Fitting a minibinder to a Bacillaceae group-specific protein

A phenylalanine sits on a helix of our target, a group-specific protein from Bacillaceae, offering its ring to a 63-residue minibinder. All the structures and binding effects described here are computed predictions, not measurements.

The target sequence: MRDDEKLDGLIKLCEDLQYKVNSNDINCSEEFSLRFSCDLLLRNMIALLEIEKGNKNFSQHLGYLENNILGTHAHLTNEDLKTTKKKYKIKI

The starting binder: MSKLERLRKKLAEAKEIFLELADAHVKASDEEEKKRYLKAAMKQQEKVDKLYKKASEQEAKEQ

The predicted pose of the binder on its target:
Amino acid sequence: MRDDEKLDGLIKLCEDLQYKVNSNDINCSEEFSLRFSCDLLLRNMIALLEIEKGNKNFSQHLGYLENNILGTHAHLTNEDLKTTKKKYKIKI
Amino acid sequence: MSKLERLRKKLAEAKEIFLELADAHVKASDEEEKKRYLKAAMKQQEKVDKLYKKASEQEAKEQ
């Protein structure tokens, strides 16, 4: 159960954000926020594919994935990072 | 300190700066200030990504 609690928090964060995007309940006034969020999520998809392709150690890459997810959430919701980390039990 | 450890330390520092810029974007009350922090975060992410790739390559070499 190495990083299971952190992974659960990030999954729940992504599910909540997905729901907000689909219900048009995001707090984003700038096109660049949307574009950059897409970029961050694509970087994560690339990283996940590279991890699988190279049979890499997932736990060594989780911090990078987390950073991109937290950045996406901040830019789309305007929620401060301390509140987000506490809400989803995300620790460094 | 090994090359991998040095890269991971630089990566951790770069990741922290990225999150600080994301937080500054959230906290900015002025739209021009928000845009400046967003652009800075975009720039910082390029540095994070470069270090991430270097660390990943070095990790493979030291396996």

That phenylalanine is target F36. Each step makes one or more swaps in the parent sequence, the best design so far, and is judged against it. Swapped residues belong to the binder, and the residues they touch belong to the target.

Q: On binder helix 2, E31 lies near the like-charged target E30, K34 hydrogen-bonds to N78, and L38 touches F32, F36 and H75. Is the E31N, K34I, L38Y variant a stronger binder?

A: No, it is predicted to be far weaker. No reliable bound structure emerges, so contacts cannot single out a culprit.

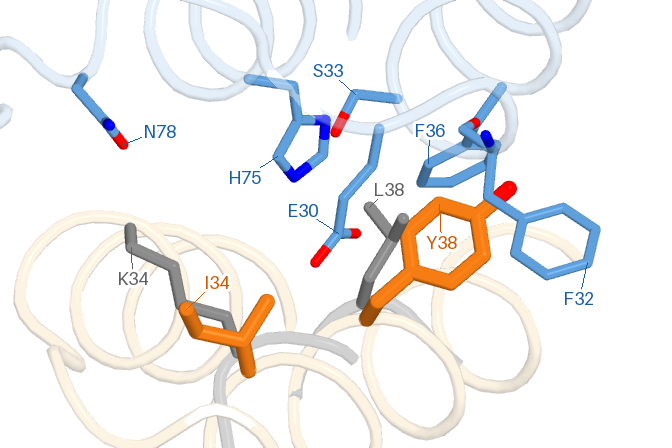
L38Y and K34I, laid onto the earlier pose near target F32, F36, H75 and N78, with old side chains gray, new ones orange and target residues blue. Each close-up shows one of several predicted models, with close polar atoms joined by dashes; only those that persist from model to model count as bonds in the text.

Q: Would L38R alone, replacing the leucine against target F32, F36 and H75, mature affinity?

A: No, predicted affinity erodes sharply, and the binder's placement is uncertain. A charge may be unwelcome among these rings.

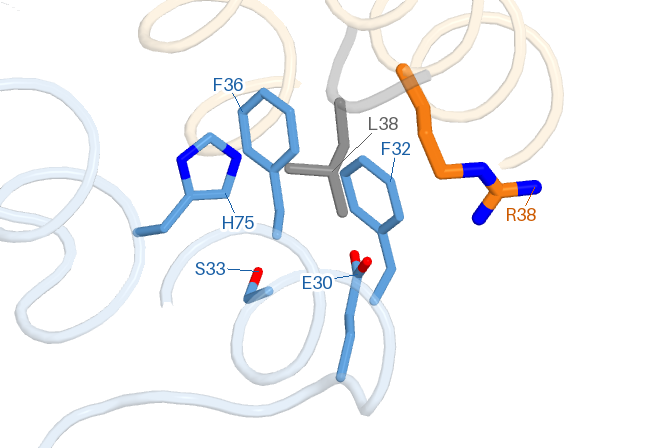
L38R beside target F32, F36 and H75.

Q: Does L38F, at the same aromatic patch, reduce binding?

A: Yes, modelled binding falls steeply. Without a trustworthy complex, the cause stays open.

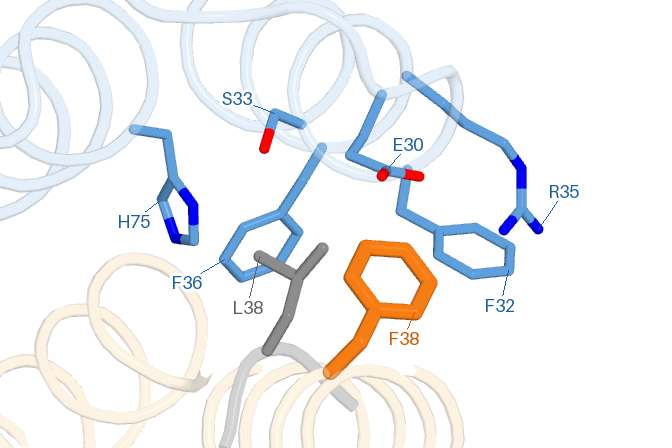
L38F beside target F32, F36 and H75.

Q: On helix 1, R8 hydrogen-bonds to target Q60 and V26 touches A74 and N78 to D80. On helix 2, E46 forms a salt bridge with R43. Do R8Y, V26T and E46R hurt or help?

A: Neither, by prediction, so the parent sequence stays. Y8 touches target F58 and Q60 and hydrogen-bonds to S59, T26 keeps valine's neighbours, and R46 loses the salt bridge. Gains and losses may cancel.

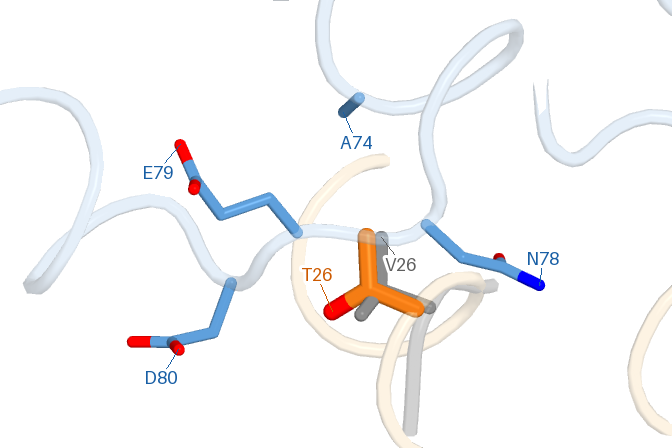
V26T beside target A74, N78, E79 and D80.

Q: Q45, on helix 2, rests against target F36, L40 and R43 and hydrogen-bonds to N68. Is the Q45Y variant a stronger binder?

A: No, it is computed to be far weaker, with no dependable docking. Tyrosine may fit poorly where glutamine reaches N68.

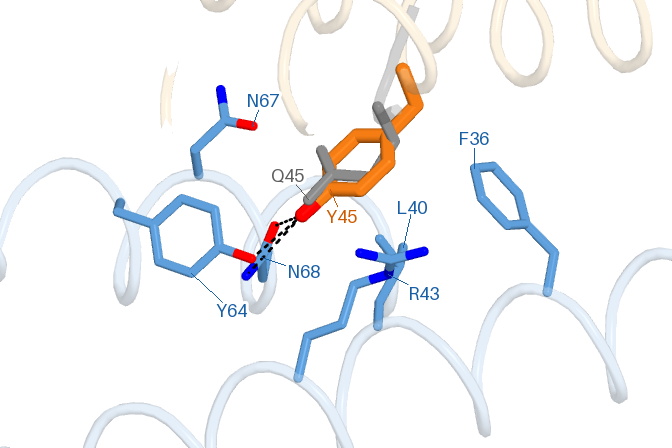
Q45Y among target F36, L40, R43 and N68.

Q: K15, on helix 1, meets target N67 with a backbone hydrogen bond, loop residue S29 has no steady partner, and Q45 bonds to N68. Would K15M, S29T and Q45H mature affinity?

A: Yes, predicted affinity improves, and all three enter the parent sequence. M15 spreads across target G63, Y64 and N67, H45 keeps F36, L40 and the N68 bond, and T29 stays free. Binder E46 loses its salt bridge. Methionine's broader nonpolar contact plausibly helps, though no swap is isolated.

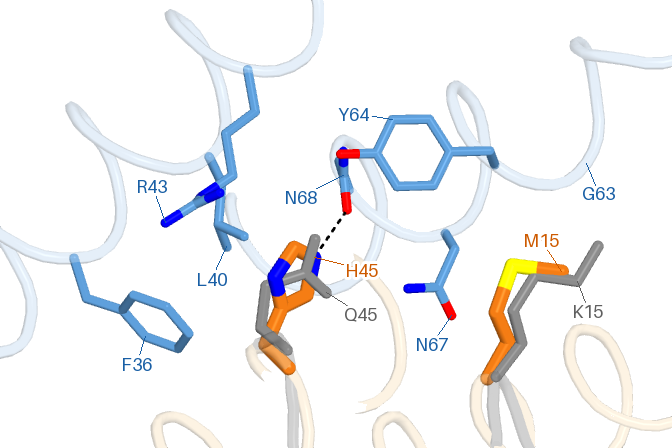
Q45H and K15M with target F36, L40, Y64, N67 and N68.

Q: M15 covers target G63, Y64 and N67, L38 now meets F32, S33 and H75, and the terminal Q63 grazes G54. Do M15N, L38I and Q63I reduce binding?

A: Yes, predicted binding drops greatly. N15 hydrogen-bonds to target N67 but leaves G63 and Y64, I38 adds F36, and I63 has no lasting contact. Lost nonpolar coverage or isoleucine's branched shape could be responsible.

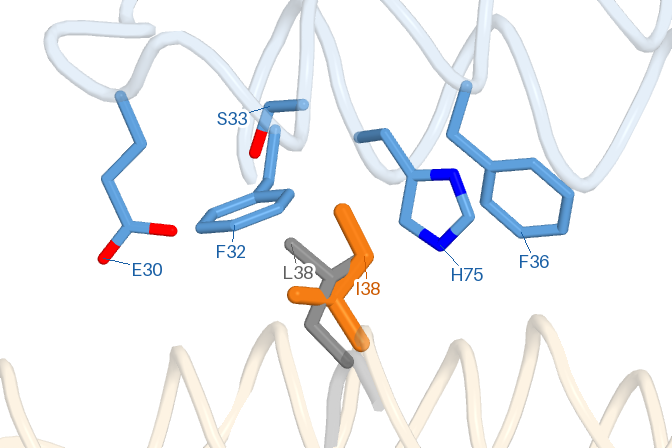
L38I beside target F32, S33, F36 and H75.

Q: A22, on helix 1, only just reaches target H75. Does A22M hurt or help?

A: It helps predicted binding and joins the parent sequence. M22 lies against target G71, A74 and H75, probably filling space that alanine leaves empty beside the small glycine.

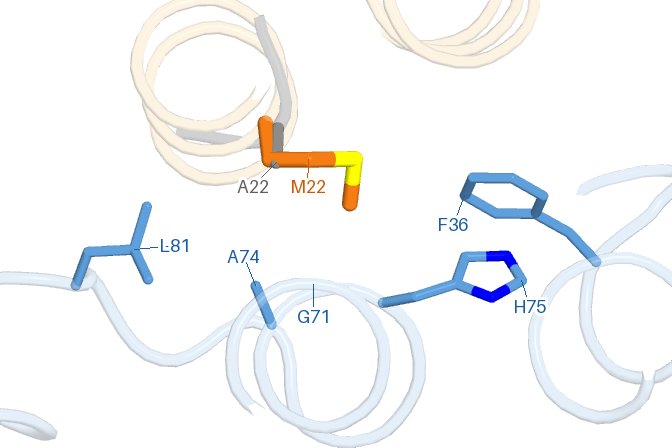
A22M beside target G71, A74 and H75.

Q: M22 occupies that spot, binder E31 has no steady partner, and Y52, on helix 2, touches target A47, H61 and Y64, hydrogen-bonding to H61. Is the M22Q, E31K, Y52F variant a stronger binder?

A: No, it is modelled as far weaker. Q22 hydrogen-bonds to target H75 and the G71 backbone, K31 grazes E30, and F52 keeps its packing. Both it and binder E59 lose their H61 bonds. The new polar contacts apparently cannot make up for what is removed.

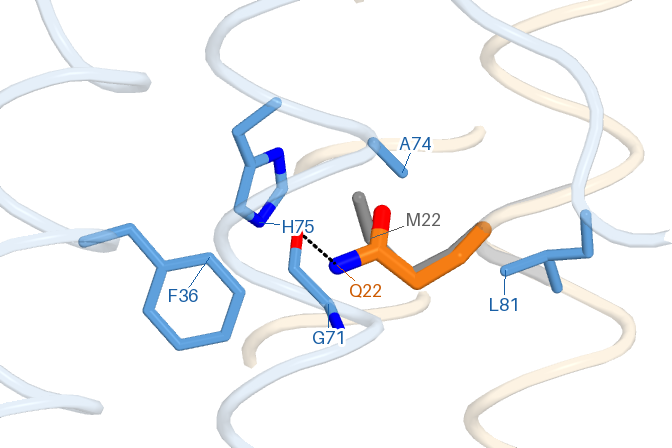
M22Q beside target G71, A74 and H75.

Q: Along helix 1, F18 touches target F36, N67 and G71, L19 touches N67, L70 and L81, and M22 meets G71, A74 and H75. Would F18H, L19F and M22F mature affinity?

A: No, computed affinity erodes badly, leaving no credible complex. Reshaping three neighbours at once may spoil the helix's fit.

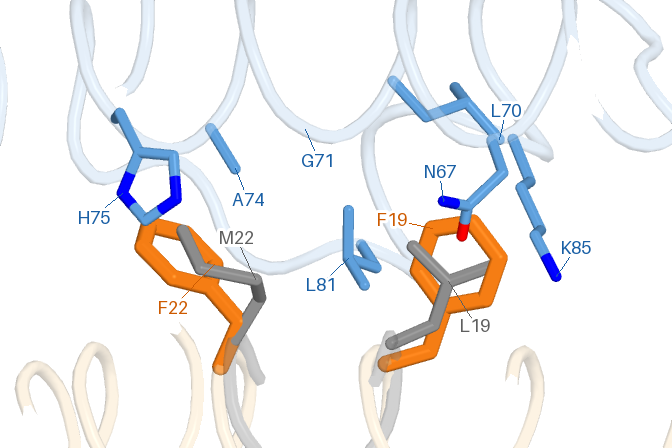
L19F and M22F with target L70, G71, H75 and L81.

Q: K53, on helix 2, sits near the like-charged target R43. Does K53L reduce binding?

A: No, predicted binding holds, and the swap is not kept. L53 has no steady contact, while binder D49 now lies near target D39, perhaps trading one repulsion for another.

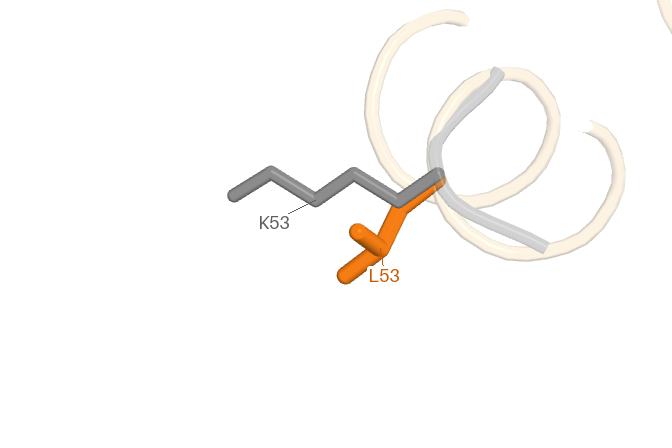
K53L, with no target residue close enough to draw.

Q: On helix 2, M42 touches target F36, H45 meets L40 and bonds to N68, and S56 grazes K56 and H61. Do M42A, H45K and S56N hurt or help?

A: They hurt modelled binding. A42 still reaches target F36, K45 touches L40 and R43 and hydrogen-bonds to N67 and N68, and N56 changes little. Thinner cover over F36, or positive charge beside R43, may outweigh the added bonding.

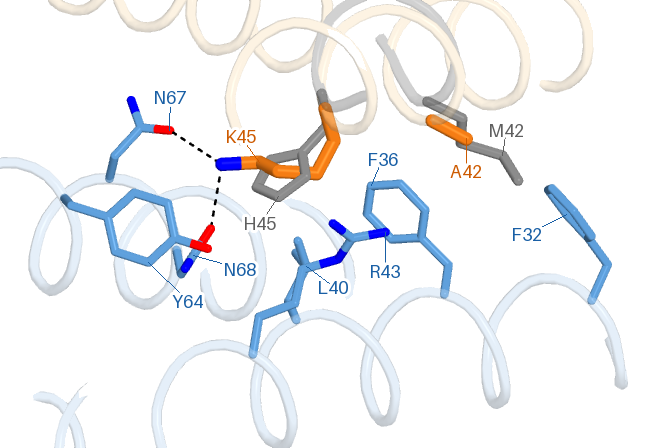
H45K and M42A with target F36, R43, N67 and N68.

Q: K9, on helix 1, has no steady partner, M22 covers target G71, A74 and H75, and H45 bonds to N68. Is the K9A, M22A, H45F variant a stronger binder?

A: No, it is expected to be far weaker. A9 stays free, A22 merely brushes target A74 and H75, and F45 touches F36, L40, R43 and N68 without the hydrogen bond. Undoing A22M probably costs something, as may the lost bond.

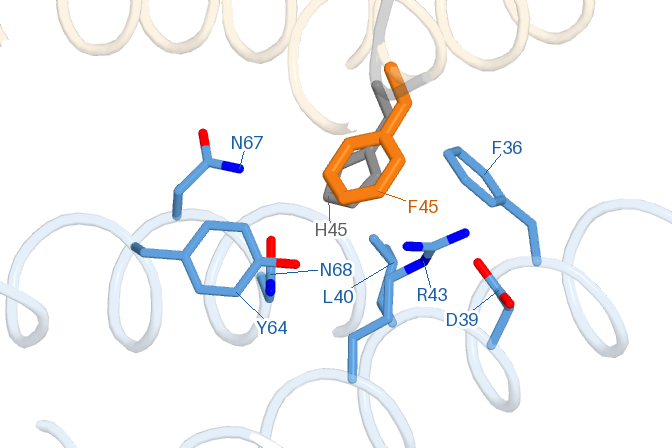
H45F among target F36, L40, R43 and N68.

Q: F18 lies against target F36, N67 and G71. Would F18Y mature affinity?

A: No, it erodes predicted affinity. Y18 keeps target N67 and G71 but loses F36, and binder L38 loses H75. The added hydroxyl seems to disturb a close fit.

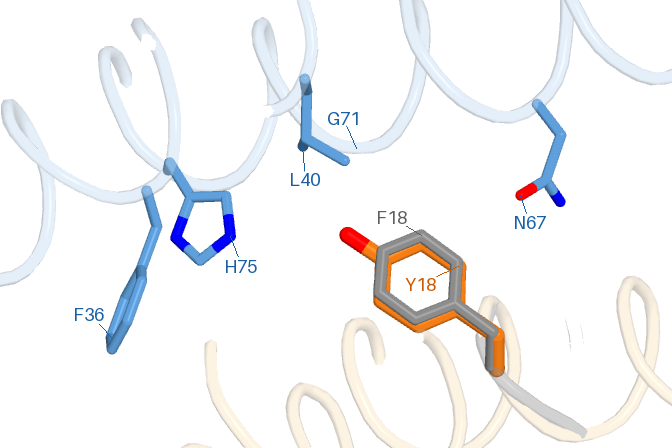
F18Y beside target F36, N67 and G71.

Q: On helix 2, L38 touches target F36 and H75, D49 salt-bridges to R43 and hydrogen-bonds to Y64, and K50 has no steady partner. Do L38F, D49N and K50R reduce binding?

A: No, predicted binding increases, and all three enter the parent sequence. F38 gathers target F32, F36 and H75, N49 keeps both partners without the salt bridge, and R50 stays free. Ring packing may contribute, but L38F alone fares badly in step 3, so its effect appears to depend on the accompanying or intervening swaps.

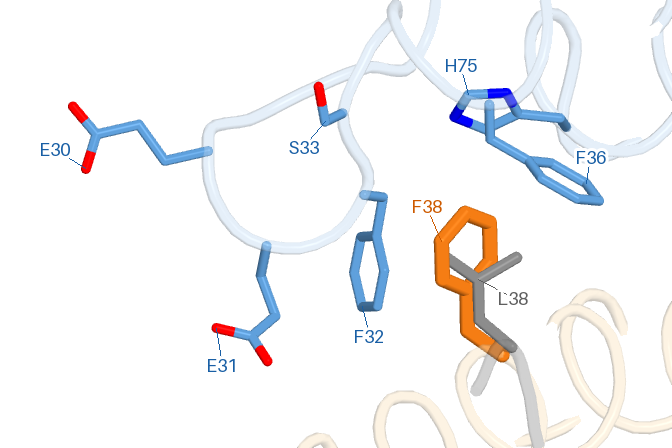
L38F with target F32, F36 and H75.

Q: D23, on helix 1, touches target L81 and hydrogen-bonds to its backbone, near the like-charged D80. Does D23N hurt or help?

A: Neither, in the prediction, and D23 stays. N23 keeps the L81 contacts without the repulsion, suggesting that charge matters little here.

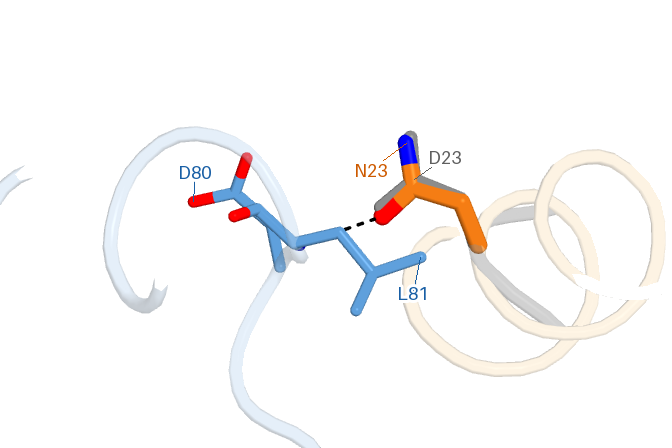
D23N beside target D80 and L81.

Q: R8 bonds to target Q60, K34 touches F32 and bonds to N78, and F38 meets F32, F36 and H75. Is the R8A, K34W, F38Y variant a stronger binder?

A: No, it is predicted to be far weaker. A8 hardly reaches target Q60, W34 shifts to H75, and Y38 keeps the same neighbours. The lost hydrogen bonds are plausible causes, as is the new hydroxyl.

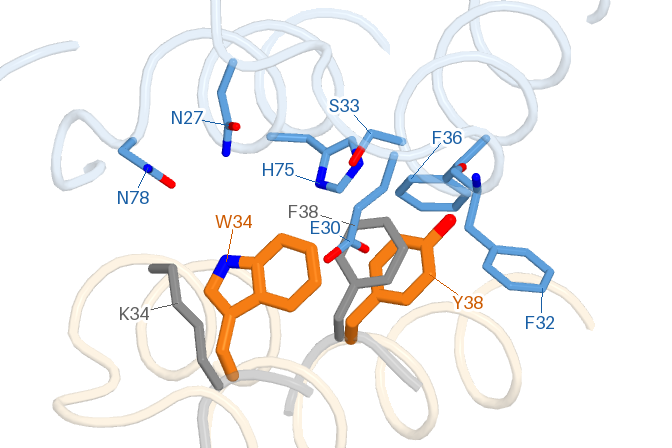
F38Y and K34W with target F32, F36, H75 and N78.

Q: R8 bonds to target Q60, L19 touches N67, L70 and L81, and binder E31 grazes F32. Would R8Y, L19F and E31F mature affinity?

A: No, computed affinity declines. Y8 touches target Q60 without bonding, F19 keeps leucine's partners, and F31 meets the target's E31 and F32. Binder M15, D23 and H45 each lose some packing, so the added bulk may shift the interface.

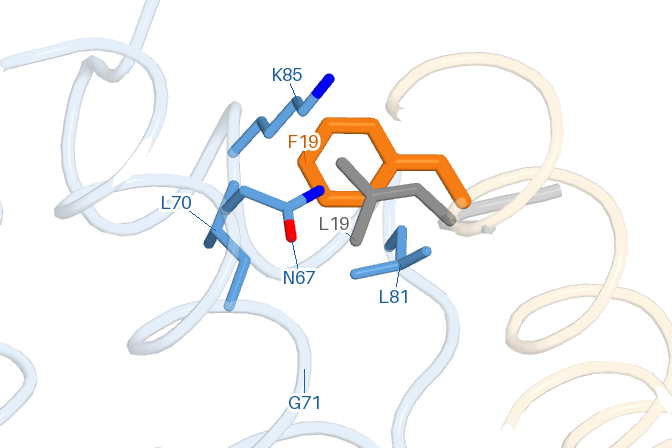
L19F beside target N67, L70 and L81.

The best design comes from step 15. It carries K15M, A22M, S29T, L38F, Q45H, D49N and K50R, and is predicted to bind far better than the start, with a confidently modelled interface.

Its sequence: MSKLERLRKKLAEAMEIFLELMDAHVKATDEEEKKRYFKAAMKQHEKVNRLYKKASEQEAKEQ

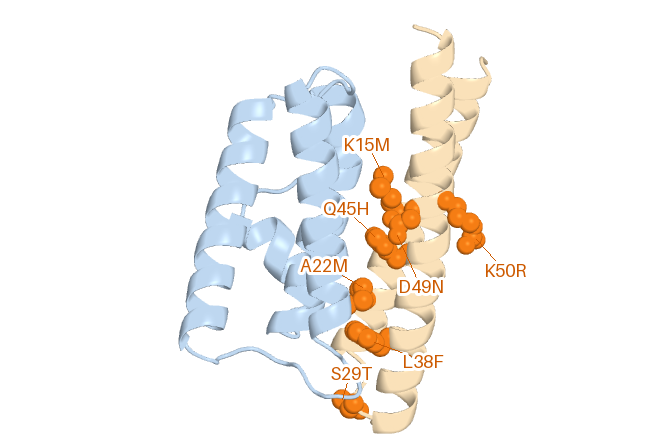
The final complex, target pale blue and binder pale orange, with side chains that differ from the start as orange spheres.

On binder helix 1, the predictions favor nonpolar side chains: methionine at 15 over target G63, Y64 and N67, phenylalanine at 18 against F36, leucine at 19 against L70 and L81, and methionine at 22 by A74 and H75. Single swaps support the choices at 18 and 22 most directly.

On helix 2, they favor M42 against target F36, and a compact hydrogen-bonding residue at 45, such as histidine, facing N68. Position 38 is sensitive, with phenylalanine succeeding only alongside other swaps. Around this core, the favored design keeps polar links from binder R8 to target Q60, D23 to L81, K34 to N78, N49 to Y64 and Y52 to H61, while salt bridges to target R43 appear dispensable.

The predictions argue against tyrosine at binder positions 18 and 45 and arginine at 38. Less certainly, since the swaps come in groups, they also argue against trading the methionines at 15 and 22 for polar residues, even ones that add hydrogen bonds.